# Editing an antibody Fv against a tail assembly chaperone

The binder covers a mostly helical surface of a tail assembly chaperone from Actinoplanes rishiriensis, where leucines and aromatic side chains lie among polar and charged ones. Every structure and binding outcome here is computed rather than measured.

Target sequence: MPSFSLDDIRCAAEAKYGSTDIDLGSRIVKLLNPLRLPKTRRLALVAVQEKLNTEGADQEALLSEALTLVAESSPAAKALMSAVGDDLAVLVEIFARYSEGTQAGEASPSAG

Starting Fv: VH: EVQLQQSGPVLVKPGASVKISCKASGYTFTKHYMHWVRQSNGKSLEWIGRIFSGNGAESYKHNFKDKASLTVDKSSSTAYMELHSLTSEDSAVYYCARARLDYWGQGTTLTVSS VL: QAVVTQESALTTSPGETVTLTCRSSTGVPFDLIYHNWVQEKPDHLFTGLIAGTSERFPGVPARFSGSLIGDKAALTITGAQTEDEAIYFCALQFLILRVFGGGTKLTVL

Predicted structure:
């Protein structure tokens, strides 16, 4: 067959550019690989990254913005933000795992 | 002029811990991240982690999260990296670098030898 | 695991233009990844050159320029000088993650 089905192509993309999944107990929130985001959200994510390197950056606000940009949906982002609350250390750890898992198609960080 | 002055070379046995210092001057220390990087075999660089000097928020590359501990002392404008459970594979030159990687310390040579 | 690939070595001559490149093995375009160029001179003398695609740090000579070429980041030295003999690293940054390339040894004969 000289053609490729769109479904086969989608499966290959999902396998290569997998999400980072955060288990809240009540649901799983998916943080999407940047290549799975619409262009406008990809560009907004680049802007967040640039701002994180500026003097006086509000790190918590910027990582919270990144969360809304990469979550699978607005309800998913809201659920995760509620679960994190005001705990910046948890937010930083979430994005450490997201960053590592996104770059190489690496497996999610091990439990523990 | 921005300067990052690191502590001197260290020779230790396997299993030891060491603490490397990086004293910053010439800029507002508390407004920047400090990165830590190591160079093995005279060429390859590995990013270890970073710490925000203003509030101590830290992040690590996955394989270093149990190896390194980053702290800051705001009153002395000094960043610290403690390395744990050292093995010969940890022998390298360790650098601090200011955010955006524009200014680097002179390096601290760590030798782990039995 | 992400791999950042650079030429291992390049040779040029004074006055020539040379371009060093940097590519991520994941194929993620460098317009989606913040990156830096860093120079290592003898005796572990590291300094930053370029932030992001093309922003030179203060004091970096104008002969150094950054750009994107396809899926690669590029560092161009226009009119290379003998003091430019060094190892050049690119470093990519994605939020929390930082990964260095293997470095390009530039020889200026």
């Amino acid at each position: 067959m000289p053609s490729f089905s769109l479904d086969d192509i989608r499966c290959a993309a999902e396998a290569k550019y997998g999400s980072t999944d955060i288990d809240l107990g009540s649901r799983i929130v998916k943080l999407l690989n940047p290549l799975r985001l619409p262009k406008t959200r990809r560009l907004a994510l680049v802007a967040v990254q640039e701002k994180l390197n500026t003097e006086g950056a509000d790190q918590e606000a910027l990582l919270s913005e990144a969360l809304t940009l990469v979550a699978e949906s607005s309800p998913a982002a809201k659920a995760l933000m509620s679960a994190v609350g005001d705990d910046l250390a948890v937010l930083v750890e979430i994005f450490a795992r997201y960053s590592e898992g996104t770059q190489a198609g690496e497996a999610s960080p091990s439990a523990g | 002029e921005v300067q990052l002055q690191q502590s001197g070379p260290v020779l230790v046995k396997p299993g030891a811990s060491v603490k490397i210092s990086c004293k910053a001057s010439g800029y507002t220390f508390t407004k920047h991240y400090m990165h830590w990087v190591r160079q093995s075999n005279g060429k390859s660089l590995e990013w270890i982690g970073r710490i925000f000097s203003g509030n101590g928020a830290e992040s690590y590359k996955h394989n270093f999260k149990d190896k390194a501990s980053l702290t800051v002392d705001k009153s002395s404008s000094t960043a610290y990296m403690e390395l744990h459970s050292l093995t010969s594979e940890d022998s390298a030159v360790y650098y601090c670098a200011r955010a955006r990687l524009d200014y680097w310390g002179q390096g601290t040579t760590l030798t782990v030898s039995s | 695991q992400a791999v950042v690939t650079q030429e291992s070595a390049l040779t040029t001559s004074p006055g020539e233009t040379v371009t060093l490149t940097c590519r991520s093995s994941t194929g993620v375009p460098f317009d989606l990844i913040y990156h830096n160029w860093v120079q290592e001179k003898p005796d572990h003398l590291f300094t930053g050159l370029i932030a992001g695609t093309s922003e030179r740090f203060p004091g970096v000579p104008a002969r150094f320029s950054g750009s994107l070429i396809g899926d690669k980041a590029a560092l161009t030295i226009t009119g290379a000088q003998t003091e430019d003999e060094a190892i050049y690293f690119c470093a990519l940054q994605f939020l929390i993650l930082r990964v260095f390339g293997g470095g390009t040894k530039l020889t200026v004969l």

Binder residues carry HC (heavy chain) or LC (light chain); all others belong to the target. Numbering is sequential along each chain. Each variant is built on and compared with the baseline, the best design so far.

## HC Asn55Met and LC Leu95Asp

Predicted affinity for the HC Asn55Met, LC Leu95Asp variant goes down. HC Asn55 in CDR-H2 only grazes Gln59 and Leu88, whereas LC Leu95 in CDR-L3 packs against Leu45, Gln49, Phe95 and Tyr98 and hydrogen-bonds to Gln49 through its backbone. The variant has no reliable pose. Burying a carboxylate in that largely nonpolar pocket is probably costly, though neither edit is tested alone.

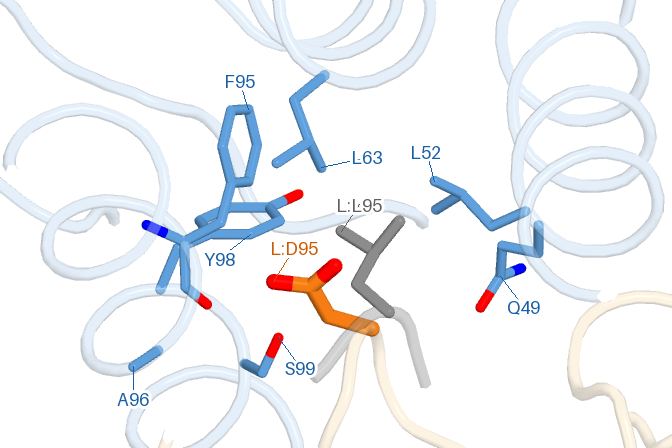
LC Leu95Asp, laid onto the baseline pose near Gln49, Phe95 and Tyr98, with the old side chain gray, the new one orange and target residues blue. The close-ups each come from a single predicted structure, whose polar contacts are dashed; the text counts only contacts that most of the models share.

## LC Leu95Tyr and LC Leu97Val

With LC Leu95Tyr and LC Leu97Val in place, the binder appears to roughly match the baseline in predicted affinity. LC Leu97, also in CDR-L3, lies against Ser99, Glu100 and Gln103. Both replacements keep some hydrophobic character, which may help, but the pose is too uncertain to show how they fit. The baseline stays.

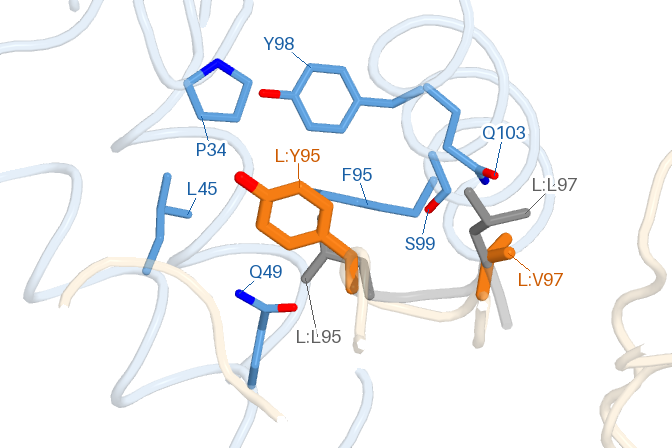
LC Leu95Tyr and LC Leu97Val with Leu45, Gln49, Phe95, Tyr98, Ser99 and Gln103.

## LC Ile96Pro

I'd call LC Ile96Pro a predicted loss for binding. LC Ile96 rests on Phe95 and Ala96, and the proline variant yields no dependable pose. Proline restricts the backbone and removes its amide hydrogen, so it may distort CDR-L3 as well as giving up nonpolar contact.

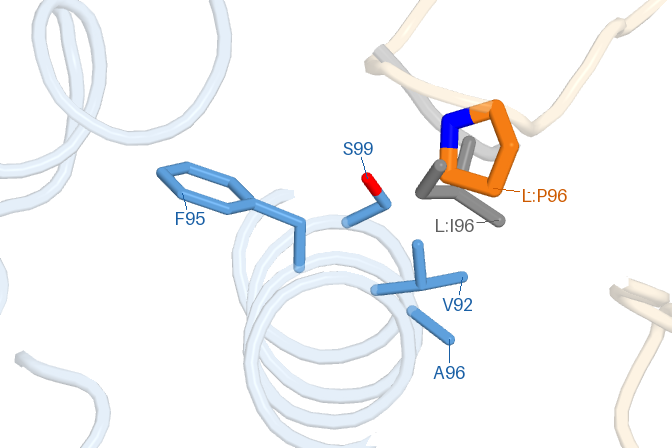
LC Ile96Pro with Val92, Phe95, Ala96 and Ser99.

## LC Leu97Gly

Predicted affinity for the LC Leu97Gly variant stays about the same. The leucine's packing on Ser99, Glu100 and Gln103 shrinks to a faint touch on Ser99. I infer that a greasy side chain earns little against this polar stretch. The edit is not kept.

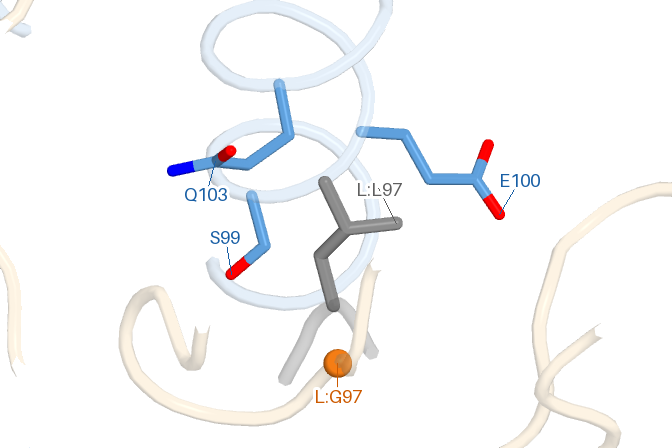
LC Leu97Gly with Ser99, Glu100 and Gln103.

## HC Arg100His and LC Pro29Phe

With HC Arg100His and LC Pro29Phe, the modelled binding is about level with the baseline. In CDR-H3, HC Arg100 hardly reaches Asn53, while the histidine packs on it and hydrogen-bonds to its backbone. In CDR-L1, LC Pro29 touches Leu35, but the phenylalanine finds no stable partner.

Elsewhere, HC His32 and HC His62 gain hydrogen bonds to Glu55 and Glu93, and HC Phe52 meets Gly56. HC Lys31 stops packing on Glu55, as do LC Phe94 and LC Leu95 on Gln49. Gains and losses may cancel, and the baseline stays.

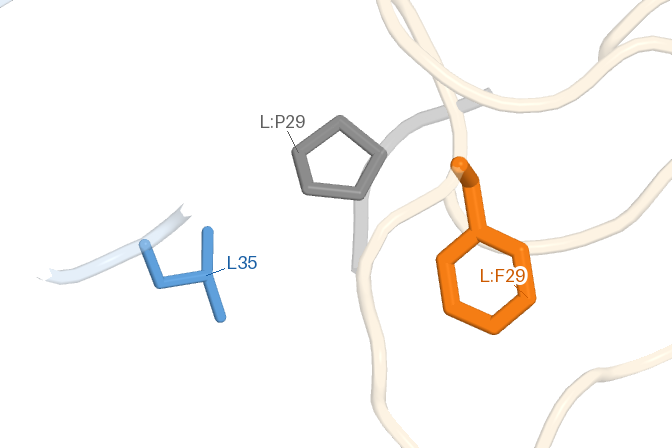
LC Pro29Phe with Leu35.

## LC Gln93Tyr

I'd call LC Gln93Tyr roughly neutral for predicted binding. LC Gln93 in CDR-L3 hydrogen-bonds to Asn53. Tyrosine can also form hydrogen bonds, but without a trustworthy pose I cannot say whether it does here. The glutamine stays.

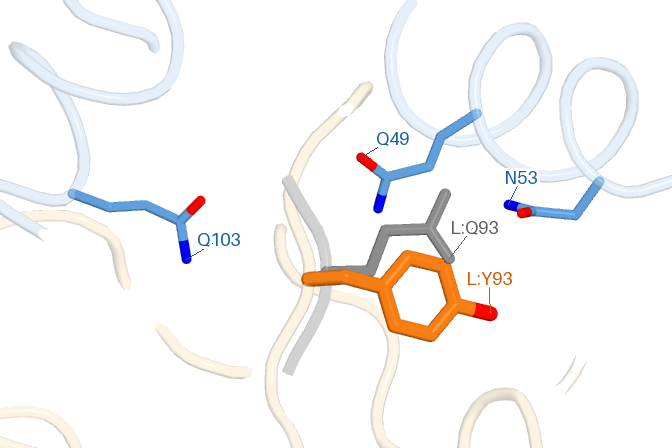
LC Gln93Tyr with Gln49, Asn53 and Gln103.

## LC Tyr34Leu and LC Leu95Lys

Predicted affinity drops for the LC Tyr34Leu, LC Leu95Lys variant. The first edit removes a CDR-L1 ring that packs on Glu50, and the second puts a charge where leucine meets Phe95 and Tyr98. No clear pose emerges. Both charges tried at LC position 95 accompany losses, suggesting that the pocket prefers an uncharged occupant, although each comes with another edit.

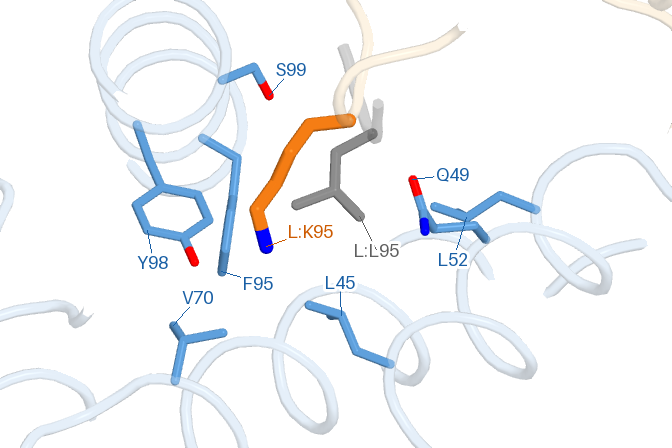
LC Leu95Lys, laid onto the baseline pose near Leu45, Gln49, Phe95 and Tyr98.

## LC Thr26Val and LC Leu95Tyr

With LC Thr26Val and LC Leu95Tyr, the binder is predicted to underperform the baseline. LC Thr26 in CDR-L1 contacts Gln103 and Ala104, and valine swaps its hydroxyl for a methyl. The pose is again uncertain. The same tyrosine is neutral alongside LC Leu97Val, which casts suspicion on LC Thr26Val, but the differing partners prevent a firm verdict.

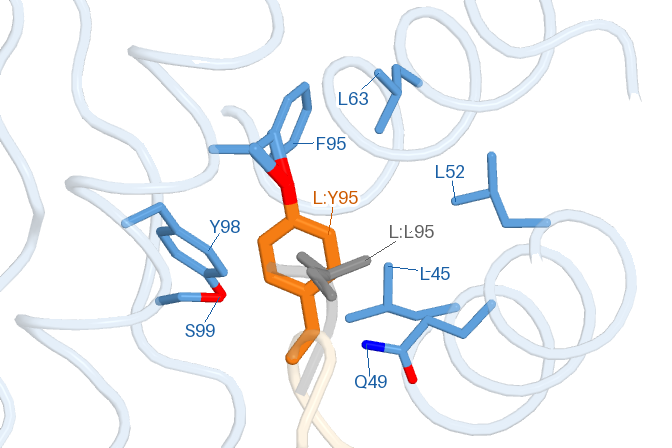
LC Leu95Tyr with Leu45, Gln49, Leu52, Phe95 and Tyr98.

## LC Pro29Val and LC Phe94Lys

I'd call LC Pro29Val with LC Phe94Lys a setback for predicted binding. LC Pro29 touches only Leu35, while LC Phe94 in CDR-L3 nestles among Pro34, Leu45, Gln49, Tyr98, Ser99 and Thr102, its backbone hydrogen-bonded to Ser99. The variant cannot be placed with confidence. Trading that ring for a flexible, charged chain is the likelier cause, though the pair cannot prove it.

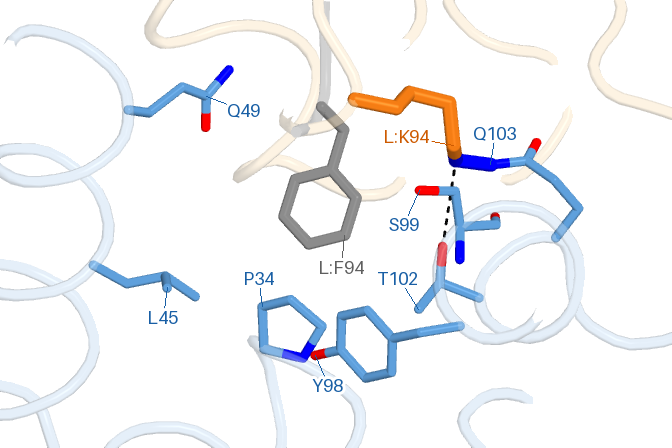
LC Phe94Lys with Pro34, Leu45, Gln49, Tyr98, Ser99 and Thr102.

## LC Phe94Gln

Predicted affinity for the LC Phe94Gln variant falls. Its pose is unreliable too, but here the loss belongs to a single edit. Since a neutral amide also fails to replace the ring, the site around Leu45 and Tyr98 seems to want broad nonpolar contact.

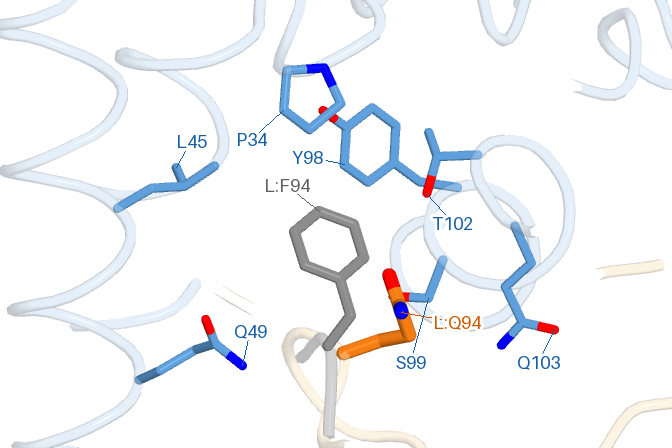
LC Phe94Gln with Pro34, Leu45, Gln49, Tyr98, Ser99 and Thr102.

## HC Tyr33Lys

With HC Tyr33Lys in place, the binder appears to keep pace with the baseline in the predictions. HC Tyr33 in CDR-H1 packs on and hydrogen-bonds to Gln59. Lysine keeps the packing and bonds to the Leu52 backbone instead, while LC Leu32 loses its backbone hydrogen bond to Gln49 and LC Phe94 its packing there. This looks like an even trade, and the starting design remains the baseline.

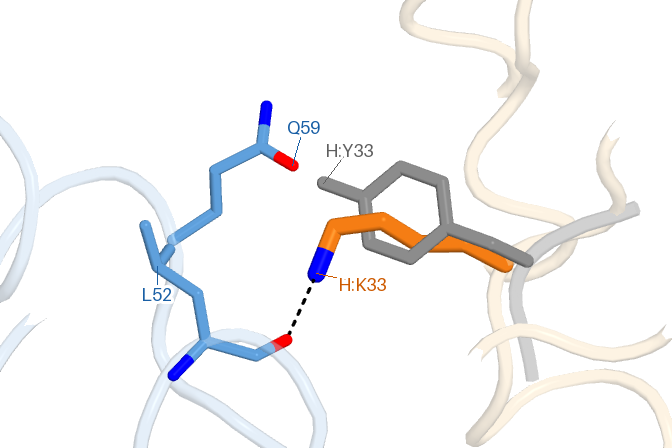
HC Tyr33Lys with Leu52 and Gln59.

## HC Ala57Val

I'd call HC Ala57Val a large win for predicted binding. HC Ala57 in CDR-H2 scarcely brushes Gln59, whereas valine packs on Leu88 and Val92. Its extra methyl groups probably bury a hydrophobic patch that alanine cannot reach. LC Ala2 also gains a backbone-to-backbone hydrogen bond with Gln103, and LC Ile96 loses contact with Ala96. This variant becomes the baseline.

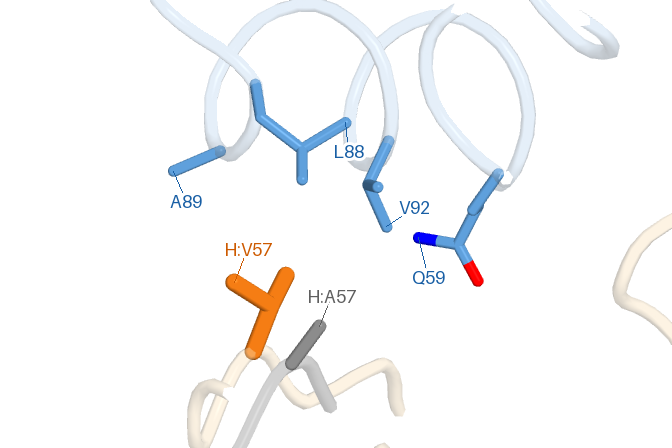
HC Ala57Val with Gln59, Leu88, Ala89 and Val92.

## HC Phe52Ile and LC Leu32Met

Predicted affinity for the HC Phe52Ile, LC Leu32Met variant rises sharply over the new baseline. HC Phe52 in CDR-H2 has no lasting contact, but isoleucine packs on Gln59. In CDR-L1, methionine keeps LC Leu32's packing on Arg42 while giving up Pro34 and the backbone hydrogen bond to Gln49.

HC Tyr33 leaves Gln59 to hydrogen-bond with Asn53, HC Ala99 and HC Arg100 settle against Asn53, and LC Pro29 lets go of Leu35. The smaller, branched isoleucine may let the heavy chain seat better, but neither edit can take the credit alone. Both join HC Val57 in the baseline.

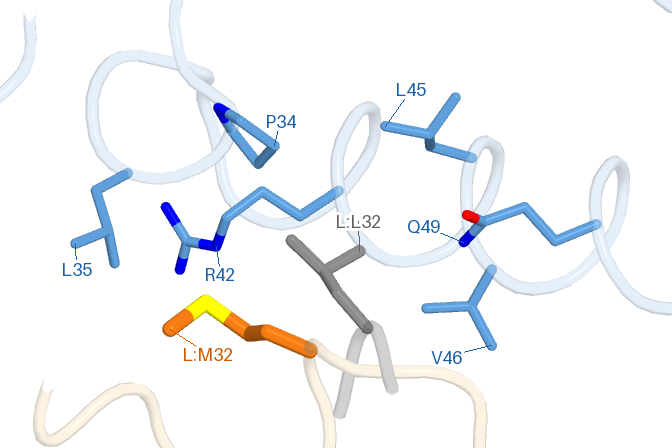
LC Leu32Met with Pro34, Leu35, Arg42, Val46 and Gln49.

## HC Arg50Gly and LC Arg98Tyr

With HC Arg50Gly and LC Arg98Tyr, modelled binding falls far below the baseline. HC Arg50 in CDR-H2 hydrogen-bonds to Gln59, and glycine leaves no steady contact. In CDR-L3, tyrosine preserves LC Arg98's hydrogen bond to Asn53. HC Tyr33 loses its own bond to Asn53, and packing disappears between LC Gln93 and Gln49 and between LC Leu97 and Gln103. I suspect HC Arg50 helps organize this polar area, though the edits are not separated. Neither is kept.

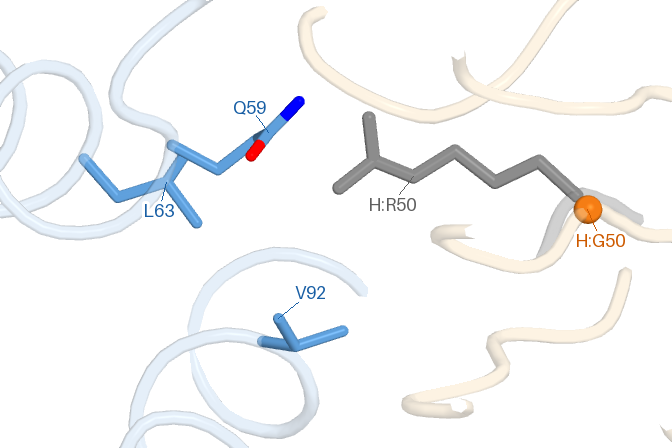
HC Arg50Gly with Gln59, Leu63 and Val92.

## LC Glu55Lys

I'd call LC Glu55Lys about neutral for predicted binding. LC Glu55 in CDR-L2 sits near the like-charged Glu50. Lysine removes that pairing but makes no stable contact of its own, while LC Met32 picks up Lys39. Water may already screen the repulsion, leaving little to gain. The baseline stays.

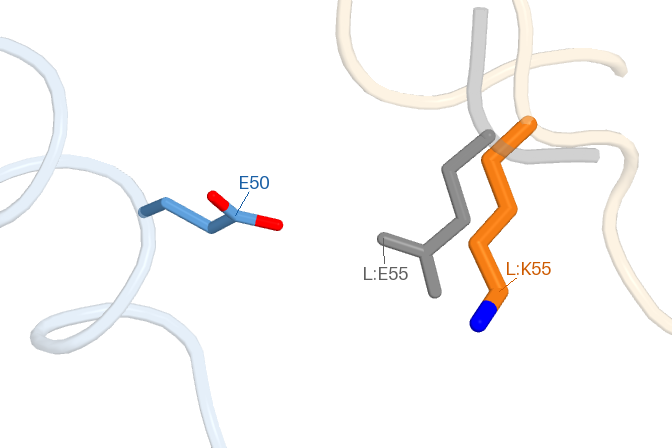
LC Glu55Lys with Glu50.

## The final design and what the target favors

The best design carries HC Phe52Ile, HC Ala57Val and LC Leu32Met. It is predicted to bind far better than the start, with a confidently modelled interface.

Final Fv: VH: EVQLQQSGPVLVKPGASVKISCKASGYTFTKHYMHWVRQSNGKSLEWIGRIISGNGVESYKHNFKDKASLTVDKSSSTAYMELHSLTSEDSAVYYCARARLDYWGQGTTLTVSS VL: QAVVTQESALTTSPGETVTLTCRSSTGVPFDMIYHNWVQEKPDHLFTGLIAGTSERFPGVPARFSGSLIGDKAALTITGAQTEDEAIYFCALQFLILRVFGGGTKLTVL

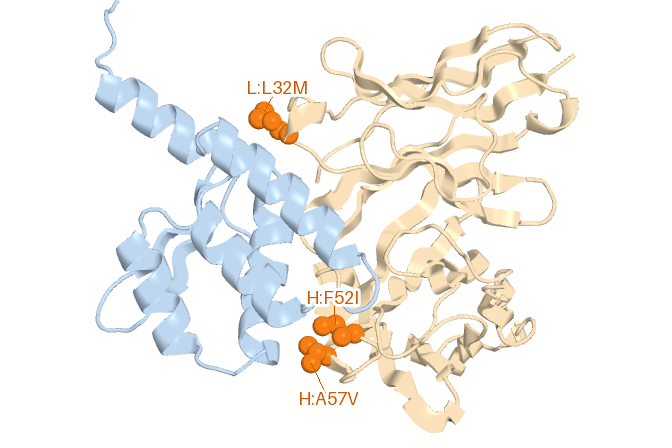
The whole final complex, with the target pale blue, the binder pale orange and side chains that differ from the start as orange spheres.

The predictions favor a hydrophobic CDR-L3 against the helical surface around Phe95 and Tyr98: phenylalanine at LC 94, an uncharged residue such as leucine at LC 95, and isoleucine at LC 96. In the final model, the backbones of LC Phe94 and LC Leu95 bond to Ser99 and Gln49, and the phenylalanine packs on Gln103. The clearest single gain is a small branched hydrophobe at HC 57, reaching Leu88 and Val92. Isoleucine at HC 52 against Gln59 and methionine at LC 32 against Arg42 are favored as a pair.

The polar part of the site appears to want hydrogen-bonding partners: HC Arg50 for Gln59, and HC Tyr33, LC Gln93 and LC Arg98 for Asn53, with some latitude at HC 33 and LC 93. Trimming LC 97 or reversing the charge at LC 55 changes little. The predictions argue against polar replacements at LC 94 and proline at LC 96 and, less firmly because those edits come in pairs, against charge at LC 95 and removing the HC Arg50 side chain.